The surface that this nanobody covered on PilZ, a type IV pilus assembly protein from Teredinibacter turnerae, consisted of an exposed strand edge, a neighbouring helix and the loop leading into that helix.

Target sequence: MSDLESNRRVEARIAARFHSHISYNNQTAVAHVVNISEQGALIAVLNENRPGVGDSVTLDIDQMEQNIVSLAAVVAHTKEHLIGLTFTDPDKLTQAALAEFVTGLDEEE

Starting nanobody: AVQLQASGGGFVQPGGSLRLSCAASGFTGGIVLMGWFRQAPGKEREFVSAILGLGGSTYYADSVKGRFTISRDNSKNTVYLQMNSLRAEDTATYYCARLRVTSSISTQQNLPNNVWGQGTQVTVSS

Predicted starting complex, target first:
């Protein structure tokens, strides 16, 4: 239950300020970020042609039409519309930047 | 659009100090990752330092740790690089940039992926 409440809080904060999409197999699809961490993300993709486990994807997050996050990832698991991503080898600076991004989402404004 | 203006370069003797400034306009909020890169003649542009927008965490290339300090003044929307104990090998054109969060932030040398300011020349010579 607390994980579901945390995910809803993150999801709403991302949706209020950002637009997200994934690119895979020469396709691009709108992604709804349910949660994000230093190592990965849980996203929802409503497109019927979704990437499968093991596929390489790029997660892009834009703010006001400017790309601010662009992360290489692989699909780690799927369930219906939900796709779990593991980021591909983020370096220490990238991990710190993601941690600050996540922390900023938790602030109530 | 984001616009960046770098300034503060100049000529200095070894052991001296300079403070570079990067004034930014057109930011839209959210995470603002800012950094400094430098390029000496005949070399590729290399990472110097970065500062994160929300928490203000700072990062430095090993070659400048302990000598350079990056900081920001949010009221002026400006990033600074205080360079102390300068050496001849610090001679370069210094560029500030708004960077994207990618899988490897420190390797963002390519111009199309980032917003770059114009460079400012730093020359350290006896």
């Amino acid at each position: 239950m607390s994980d579901l409440e945390s995910n809803r809080r993150v999801e709403a904060r991302i949706a209020a300020r950002f637009h997200s999409h994934i690119s895979y197999n020469n396709q691009t699809a709108v992604a709804h970020v349910v949660n994000i961490s230093e190592q990965g993300a849980l996203i929802a993709v409503l497109n019927e042609n979704r990437p499968g486990v093991g596929d390489s994807v790029t997660l892009d997050i834009d703010q006001m039409e400017q790309n601010i996050v662009s992360l290489a990832a692989v699909v780690a698991h799927t369930k219906e519309h939900l796709i779990g991503l593991t980021f591909t080898d983020p370096d220490k600076l990238t991990q710190a930047a993601l941690a600050e991004f996540v922390t900023g989402l938790d602030e109530e404004e | 659009a984001v616009q960046l203006q770098a300034s503060g370069g100049g000529f200095v003797q070894p052991g001296g100090s300079l403070r570079l400034s990067c004034a930014a306009s057109g930011f839209t909020g959210g995470i603002v990752l800012m950094g400094w890169f430098r390029q000496a003649p005949g070399k590729e542009r290399e990472f110097v330092s970065a500062i994160l927008g929300l928490g203000g965490s700072t990062y430095y290339a090993d070659s400048v740790k302990g000598r350079f300090t990056i900081s920001r003044d949010n009221s002026k929307n400006t990033v600074y690089l205080q360079m102390n104990s300068l050496r001849a090998e610090d001679t370069a054109t210094y560029y500030c940039a708004r960077l994207r969060v990618t899988s490897s932030i420190s390797t963002q040398q390519n111009l199309p992926n980032n917003v770059w300011g114009q460079g400012t020349q730093v020359t350290v010579s006896s």

All structures and binding effects here are model predictions, which experiments might not bear out. Residues are numbered sequentially along each chain, not by an antibody scheme.

At the outset, the binder's CDR3 paired with the backbone of target Ile68 and Ser70 and reached across to target Asp91 and Thr94, while CDR2 lay against the helix around target Glu100. Each trial mutated the best binder so far, called the working design.

The first trial put histidine in place of Gly29, which grazed target Gln63. Following this mutation, predicted binding was essentially unaltered. A backbone hydrogen bond to that glutamine appeared without evident benefit, and glycine stayed.

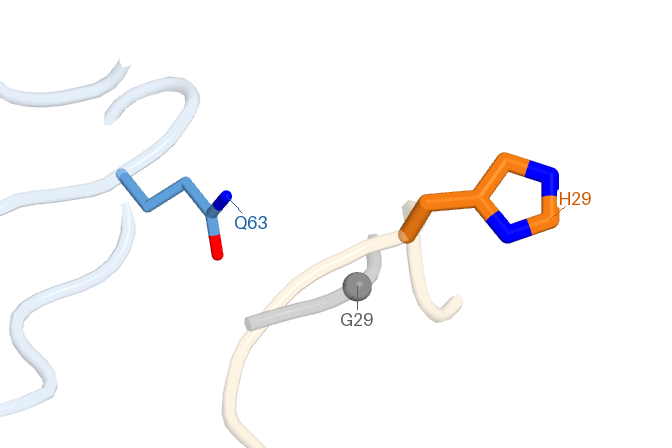
Histidine (orange) in place of Gly29 (gray), with target Gln63 (blue). These views use one predicted model apiece and draw its polar contacts as dashes; only those that persist from model to model count as bonds in the text.

Next came serine in place of Gly30, which brushed target Gln63, and isoleucine in place of Val101, which paired with the strand and packed against target Val69, Ala97 and Leu98. Judged against the working design, the pair improved modelled binding, and both were kept. The serine hydrogen-bonded to target Glu108, while the isoleucine added target Phe101 to valine's contacts. Its extra carbon may have filled the space between strand and helix better, though either mutation could have been responsible.

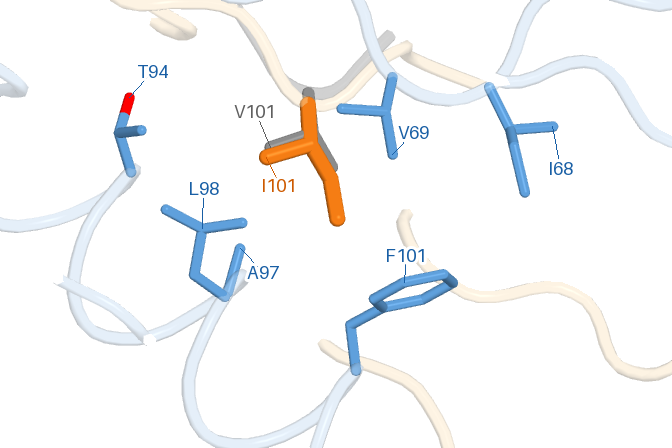
Isoleucine in place of Val101, among target Val69, Ala97, Leu98 and Phe101.

Glutamate in place of Gly29, beside target Gln63, was combined with arginine in place of Ser57, which hydrogen-bonded to target Glu100. The variant was predicted to bind about as strongly and was set aside. Glutamate found no lasting partner, and arginine traded serine's bonds for packing against target Ala96, suggesting those bonds were replaceable.

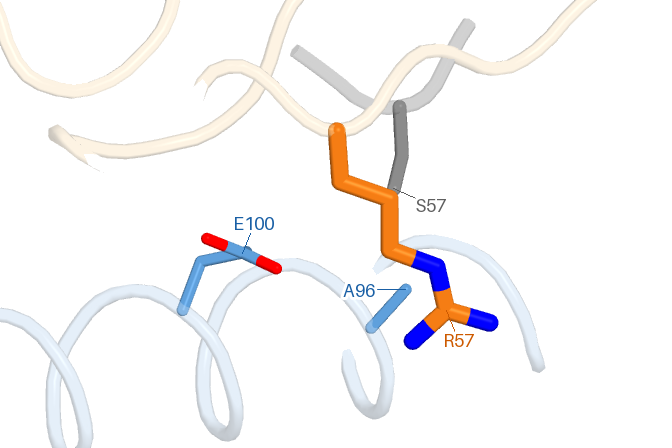
Arginine in place of Ser57, near target Ala96 and Glu100.

Glutamine was then tried in place of Ser103, which hydrogen-bonded to target Ala72, Asp91 and Thr94. Afterwards, computed binding was much the same, so serine remained. Glutamine kept those bonds, added one to the backbone of target Thr88 and packed against target Leu71 and Ala72. The cost of ordering a long side chain may have offset these gains.

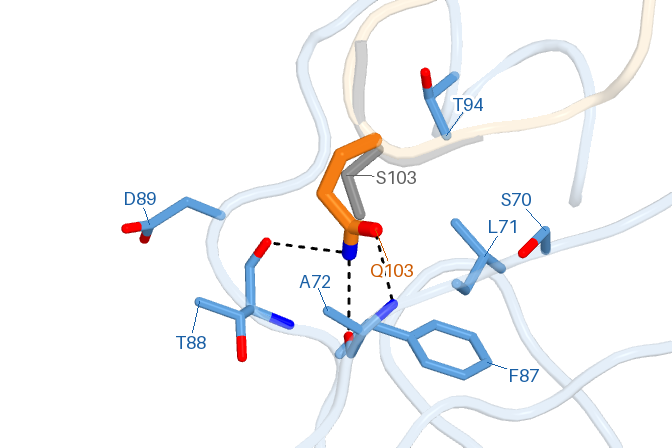
Glutamine in place of Ser103, with target Leu71, Ala72 and Thr88.

The fifth trial put asparagine in place of the same Ser103 and methionine in place of Gly53, which had no stable target contact. Relative to the working design, predicted binding improved greatly, and both were carried forward. Asparagine made the contacts glutamine had made, perhaps at less cost with its shorter side chain. Methionine only skimmed target Glu100, but CDR2 shifted: binder Leu54 gained contacts with target Glu100 and Thr103, and binder Ser57 lost its hydrogen bonds. Neither mutation could be credited alone.

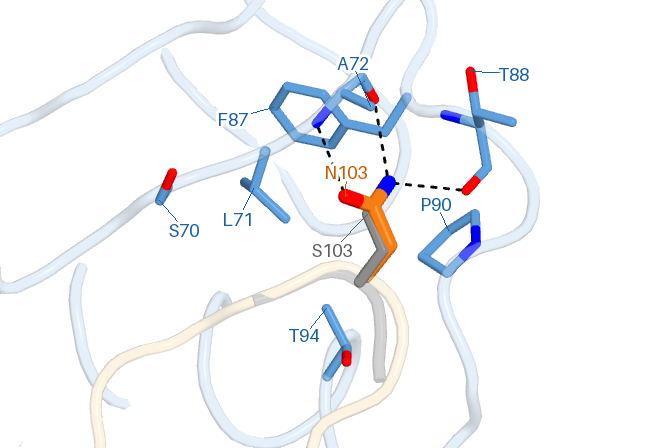
Asparagine in place of Ser103, with target Leu71, Ala72 and Thr88.

Threonine in place of the new Asn103 came with glutamine in place of Val115, which lightly touched target Gln66. This variant was expected to bind less strongly and was dropped. Glutamine packed against that target residue, but threonine lost target Leu71 and Thr88 and the packing on target Ala72, plausibly because it lacked asparagine's reach.

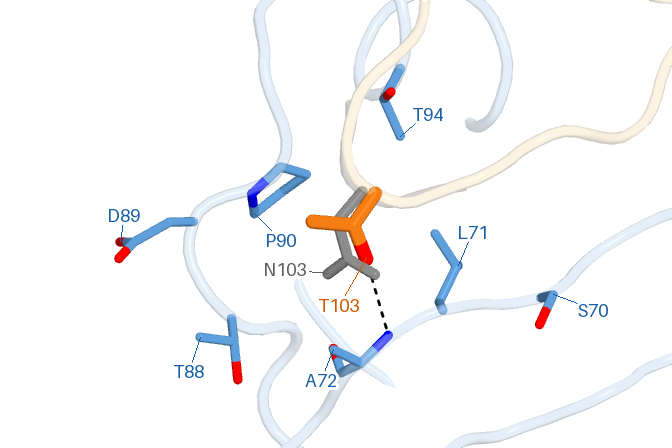
Threonine in place of Asn103, with target Leu71, Ala72 and Thr88.

Serine went in place of Thr102, whose backbone bonded to target Thr94, and threonine in place of Ser104, which hydrogen-bonded to target Asp91. Following these mutations, modelled binding hardly changed, and neither was adopted. The backbone bond survived, as it needs no particular side chain. The bond to the aspartate disappeared, suggesting that it contributed little.

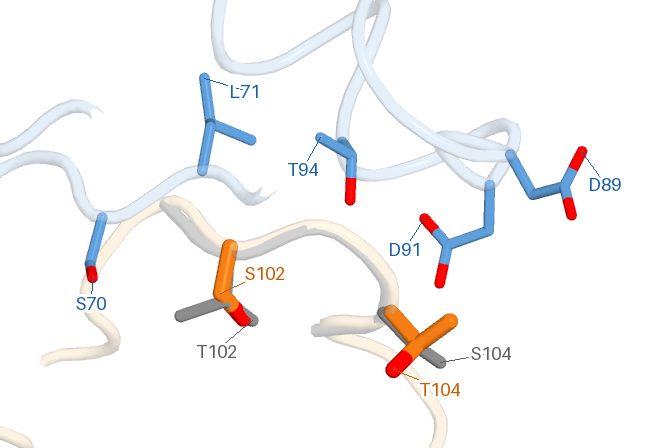
Serine in place of Thr102 and threonine in place of Ser104, near target Asp91 and Thr94.

In CDR2, proline in place of Leu52 accompanied arginine in place of Tyr59. The leucine had rested on target Ala96, Ala97 and Glu100, and the tyrosine on target Leu93. Compared with the working design, the pair sharply diminished predicted binding and was rejected. Arginine formed a salt bridge with target Glu100, but proline lost both alanines, and binder Leu54 and Gly55 lost their backbone bonds to that glutamate. A new charge pair apparently could not make up for a poorly seated loop.

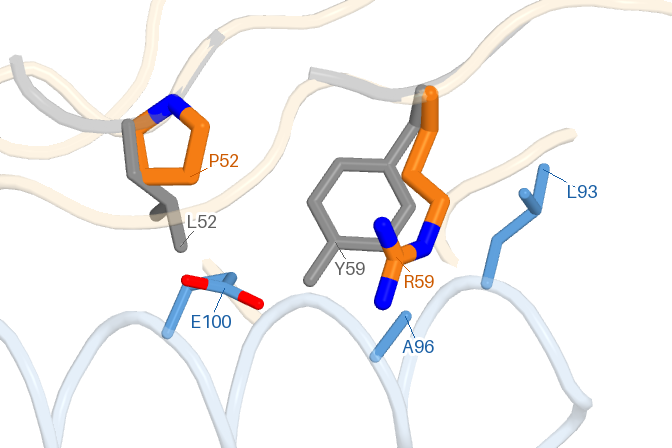
Proline in place of Leu52 and arginine in place of Tyr59, with target Leu93, Ala96 and Glu100, the old binder overlaid on the new pose.

Lysine in place of Leu52 altered that same helix contact on its own. The variant was computed to bind far less strongly, so leucine stayed. The same alanine contacts and backbone bonds vanished as with proline, implying that leucine's branched, nonpolar side chain held CDR2 against the helix.

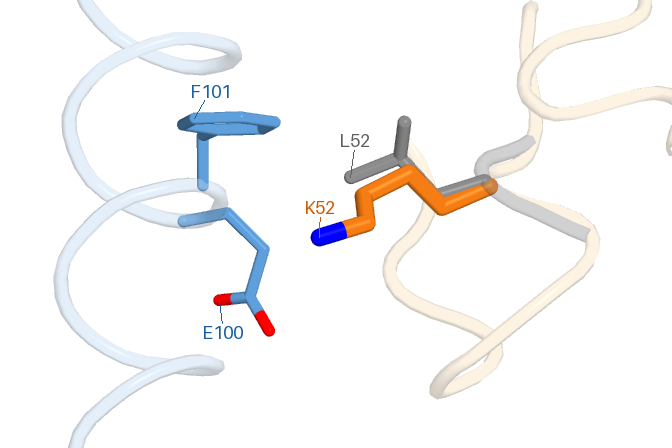
Lysine in place of Leu52, with target Glu100 and Phe101, the old binder overlaid on the new pose.

The tenth trial combined lysine in place of Arg98, which bonded to the backbone of target Asn67, with threonine in place of Ser104, a partner of target Asp91. With these mutations, predicted binding was reduced, and both were discarded. Lysine bonded to target Gln66 instead, and threonine again lost the aspartate bond. Since that threonine had been tolerated in another pairing, losing arginine was the likelier cause.

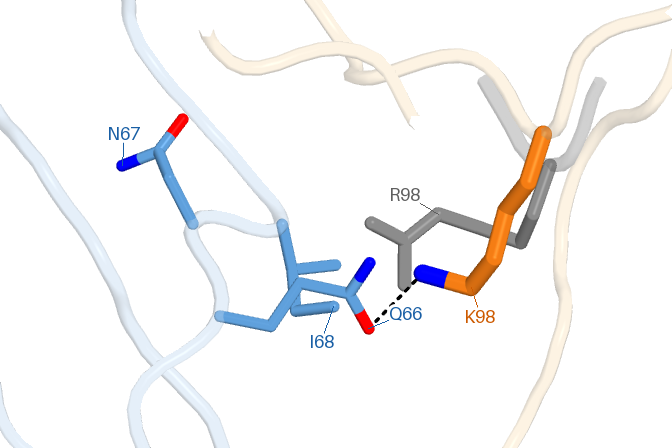
Lysine in place of Arg98, beside target Gln66, Asn67 and Ile68.

Tryptophan was put in place of Tyr59, which lay on target Leu93, and histidine in place of Ile101, which sat among target Val69, Ala97, Leu98 and Phe101. Against the working design, modelled binding fell steeply, and the pair was not kept. No reliable pose emerged to explain this, although polar histidine would seem ill suited to such hydrophobic surroundings.

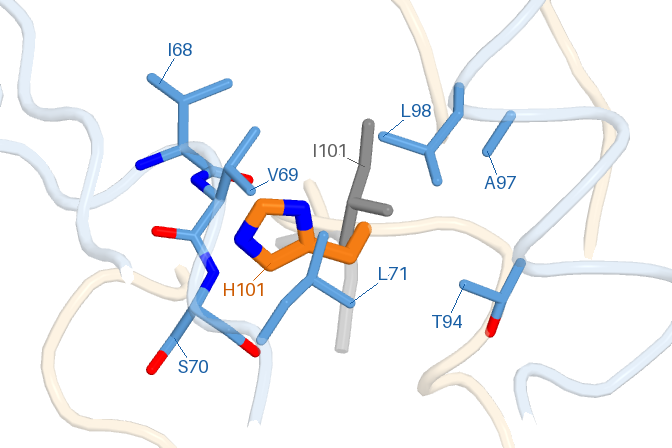
Histidine in place of Ile101, overlaid on the earlier design's pose, with target Val69, Ala97 and Leu98.

Asparagine in place of Gly56, at the fringe of target Glu100, was paired with histidine in place of Ile105, which packed against target Leu93 and Thr94 and bonded through its backbone to target Asp91. The variant was predicted to bind much more weakly and was dropped. Asparagine remained peripheral. Histidine kept both packing partners and hydrogen-bonded to the threonine, but both it and binder Ser104 lost their bonds to the aspartate. The ring may have fitted the helix less well, or CDR2 may have needed glycine's flexibility.

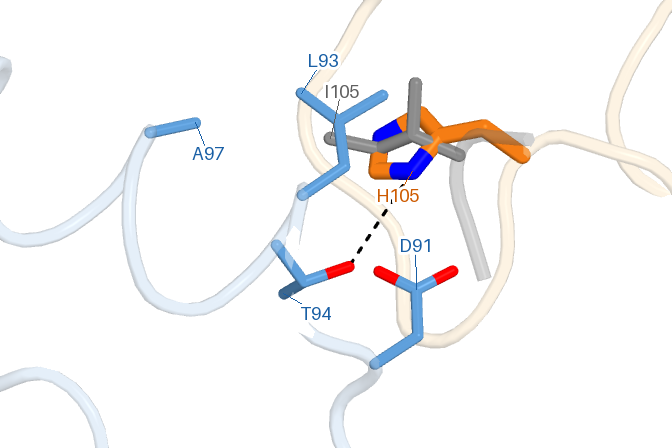
Histidine in place of Ile105, with target Asp91, Leu93 and Thr94.

Arginine in place of that same Gly56 came with leucine in place of Ile101, between the target's strand and helix. Following the two mutations, computed binding was greatly reduced, and neither was retained. Arginine scarcely met the target, leucine exchanged target Phe101 for target Thr94, and CDR2 lost contacts with target Ala96, Glu100 and Thr103. Altered branching could have mattered, as could replacing the glycine, a feature shared with the previous trial.

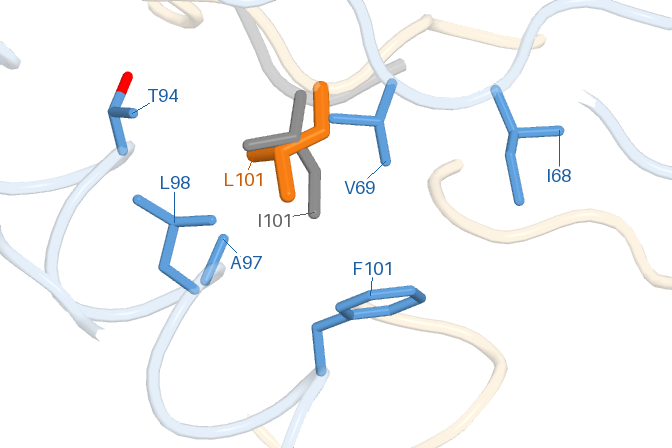
Leucine in place of Ile101, among target Val69, Thr94, Leu98 and Phe101.

Serine was tried in place of Thr107, which made no lasting contact with the target. Judged against the working design, it conferred improved predicted binding and was kept. Serine made no lasting contact either. Elsewhere, binder Thr28, Leu33 and Leu54 gained packing against target Met64, Leu93 and Glu100, respectively, while binder Ser104 and Ile105 lost their bonds to target Asp91. The effect was presumably indirect, through the way the loops settled.

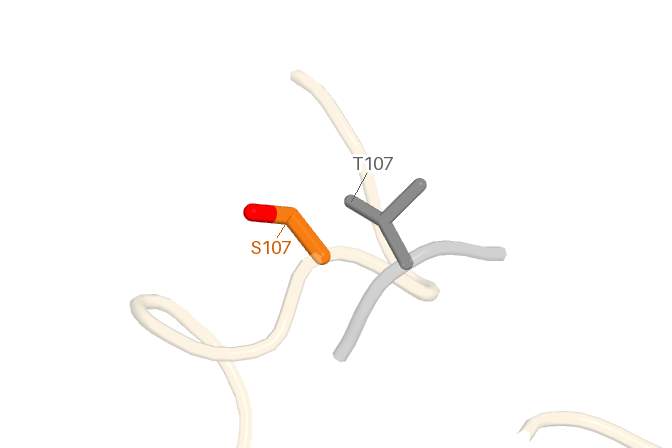
Serine in place of Thr107, with no target residue near enough to be drawn.

The fifteenth trial put isoleucine in place of Gly29, near target Gln63, and tyrosine in place of Leu54, which bonded through its backbone to target Glu100 and packed against target Glu100, Thr103 and Glu107. This variant was expected to bind less strongly and was set aside. Isoleucine found no steady partner, while tyrosine moved to target Phe101, Gly104 and Glu108. Binder Val32 lost its packing on the helix, so the larger ring may have displaced useful contacts.

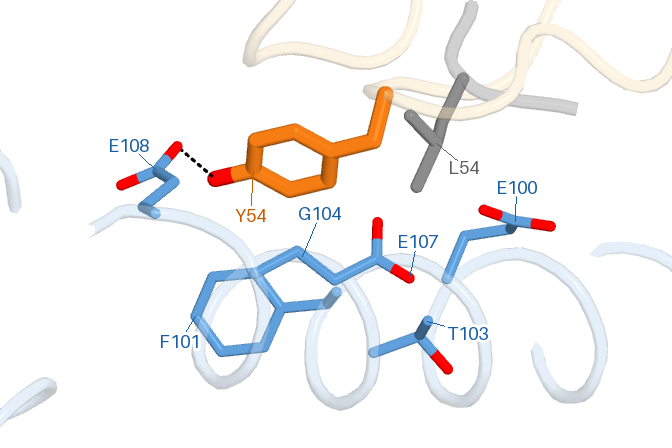
Tyrosine in place of Leu54, with target Glu100, Phe101, Gly104 and Glu108.

Threonine in place of Asn103, which reached target Leu71, Ala72 and Thr88, was now joined by leucine in place of Ile105, which covered target Leu93 and Thr94. After these mutations, modelled binding was much reduced, and both were rejected. Threonine again gave up asparagine's extra contacts. Leucine regained a backbone bond to target Asp91 but lost target Thr94, so poorer packing at both positions may have added up.

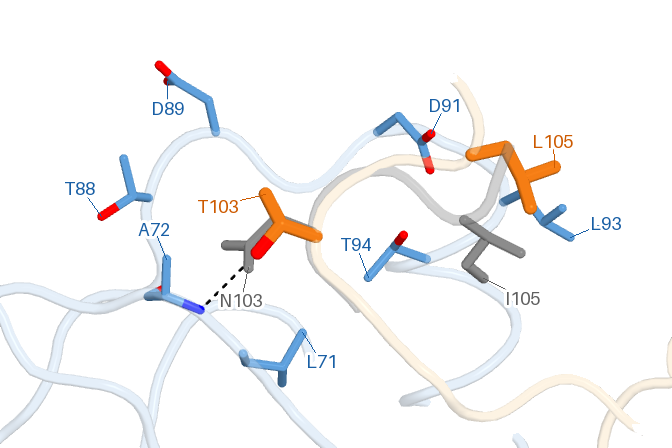
Threonine in place of Asn103 and leucine in place of Ile105, with target Ala72, Thr88, Leu93 and Thr94.

Arginine went in place of Ser104, by now only brushing target Asp91 and Thr94, and proline in place of Gln109, which had no regular target partner. Relative to the working design, the pair greatly diminished predicted binding and was discarded. Arginine packed against target Asp91 and bonded to the backbone of target Asp89, yet binder Leu33 lost target Leu93 and binder Arg98 lost its bond to target Asn67. Proline, still without a partner, may have distorted CDR3, though its effect was not isolated.

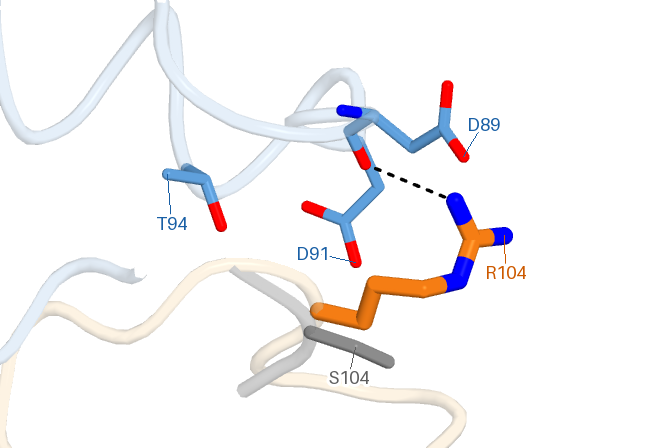
Arginine in place of Ser104, near target Asp89, Asp91 and Thr94.

Tyrosine was put in place of Arg100, which both packed against and hydrogen-bonded to target Asn67. The variant was computed to bind far less strongly, so arginine stayed. The ring lay along target Asn67, Ile68 and Ser70 without that hydrogen bond, and binder Thr28, Val32 and Leu33 each lost packing. Broader contact with the strand apparently did not repay these losses.

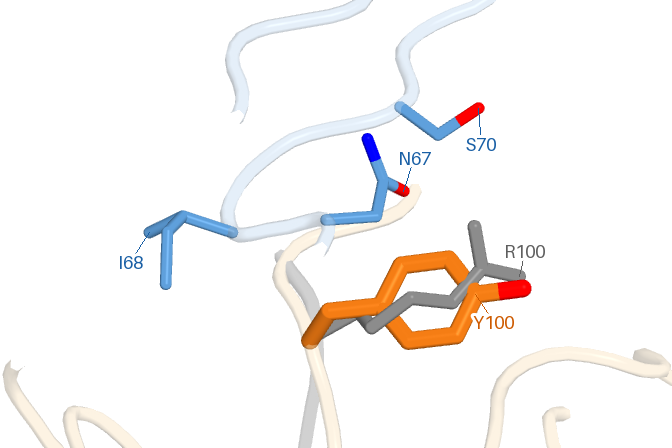
Tyrosine in place of Arg100, along target Asn67, Ile68 and Ser70.

Asparagine in place of Ile101, then packed against target Val69, Ala97 and Leu98, was combined with valine in place of Thr102, a backbone partner of target Thr94. Following these mutations, predicted binding dropped severely, and the working design stood. With no dependable pose, new contacts could not be assigned, but a polar side chain at the hydrophobic centre was again a plausible cause.

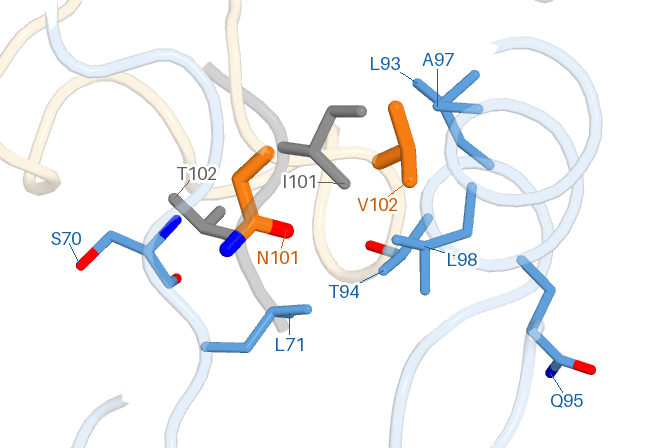
Asparagine in place of Ile101 and valine in place of Thr102, overlaid on the earlier design's pose, with target Thr94, Ala97 and Leu98.

The best design overall carried serine in place of Gly30, methionine in place of Gly53, isoleucine in place of Val101, asparagine in place of Ser103 and serine in place of Thr107. It was predicted to bind far better than the start, with a confidently modelled interface.

Final nanobody: AVQLQASGGGFVQPGGSLRLSCAASGFTGSIVLMGWFRQAPGKEREFVSAILMLGGSTYYADSVKGRFTISRDNSKNTVYLQMNSLRAEDTATYYCARLRITNSISSQQNLPNNVWGQGTQVTVSS

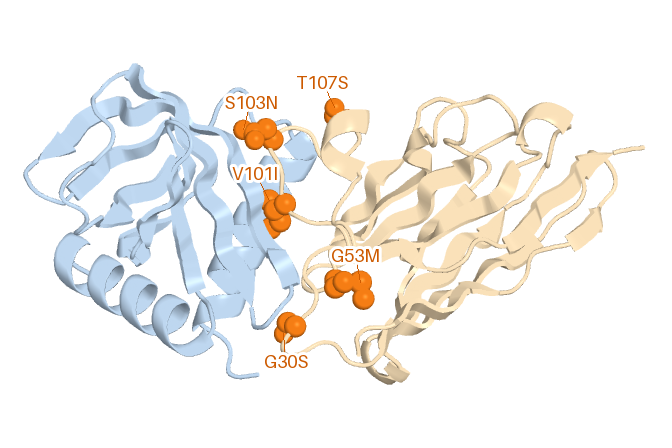
The final complex, with the target pale blue, the binder pale orange and side chains that differ from the start as orange spheres.

Against this target, the predictions favored a CDR3 that paired with the strand edge and set a beta-branched hydrophobic residue, binder Ile101, against target Val69, Ala97 and Leu98. Around it, they favored a short amide at binder position 103 to reach the backbone of target Ala72 and Thr88, isoleucine at 105 over target Leu93 and Thr94, and arginines at 98 and 100 bonding to target Asn67. In CDR2, they favored leucines at 52 and 54 on the helix, with the loop's backbone bonded to target Glu100. Single mutations supported the preferences for binder Leu52, Arg100 and, away from the interface, Ser107, while the others rested on pairs.

The changes to avoid, by these predictions, were polar side chains at binder position 101, lysine or proline at 52, aromatic rings at 54, 100 or 105, and possibly any replacement of binder Gly56. Added contacts did not improve predicted binding when they cost the packing at these key positions.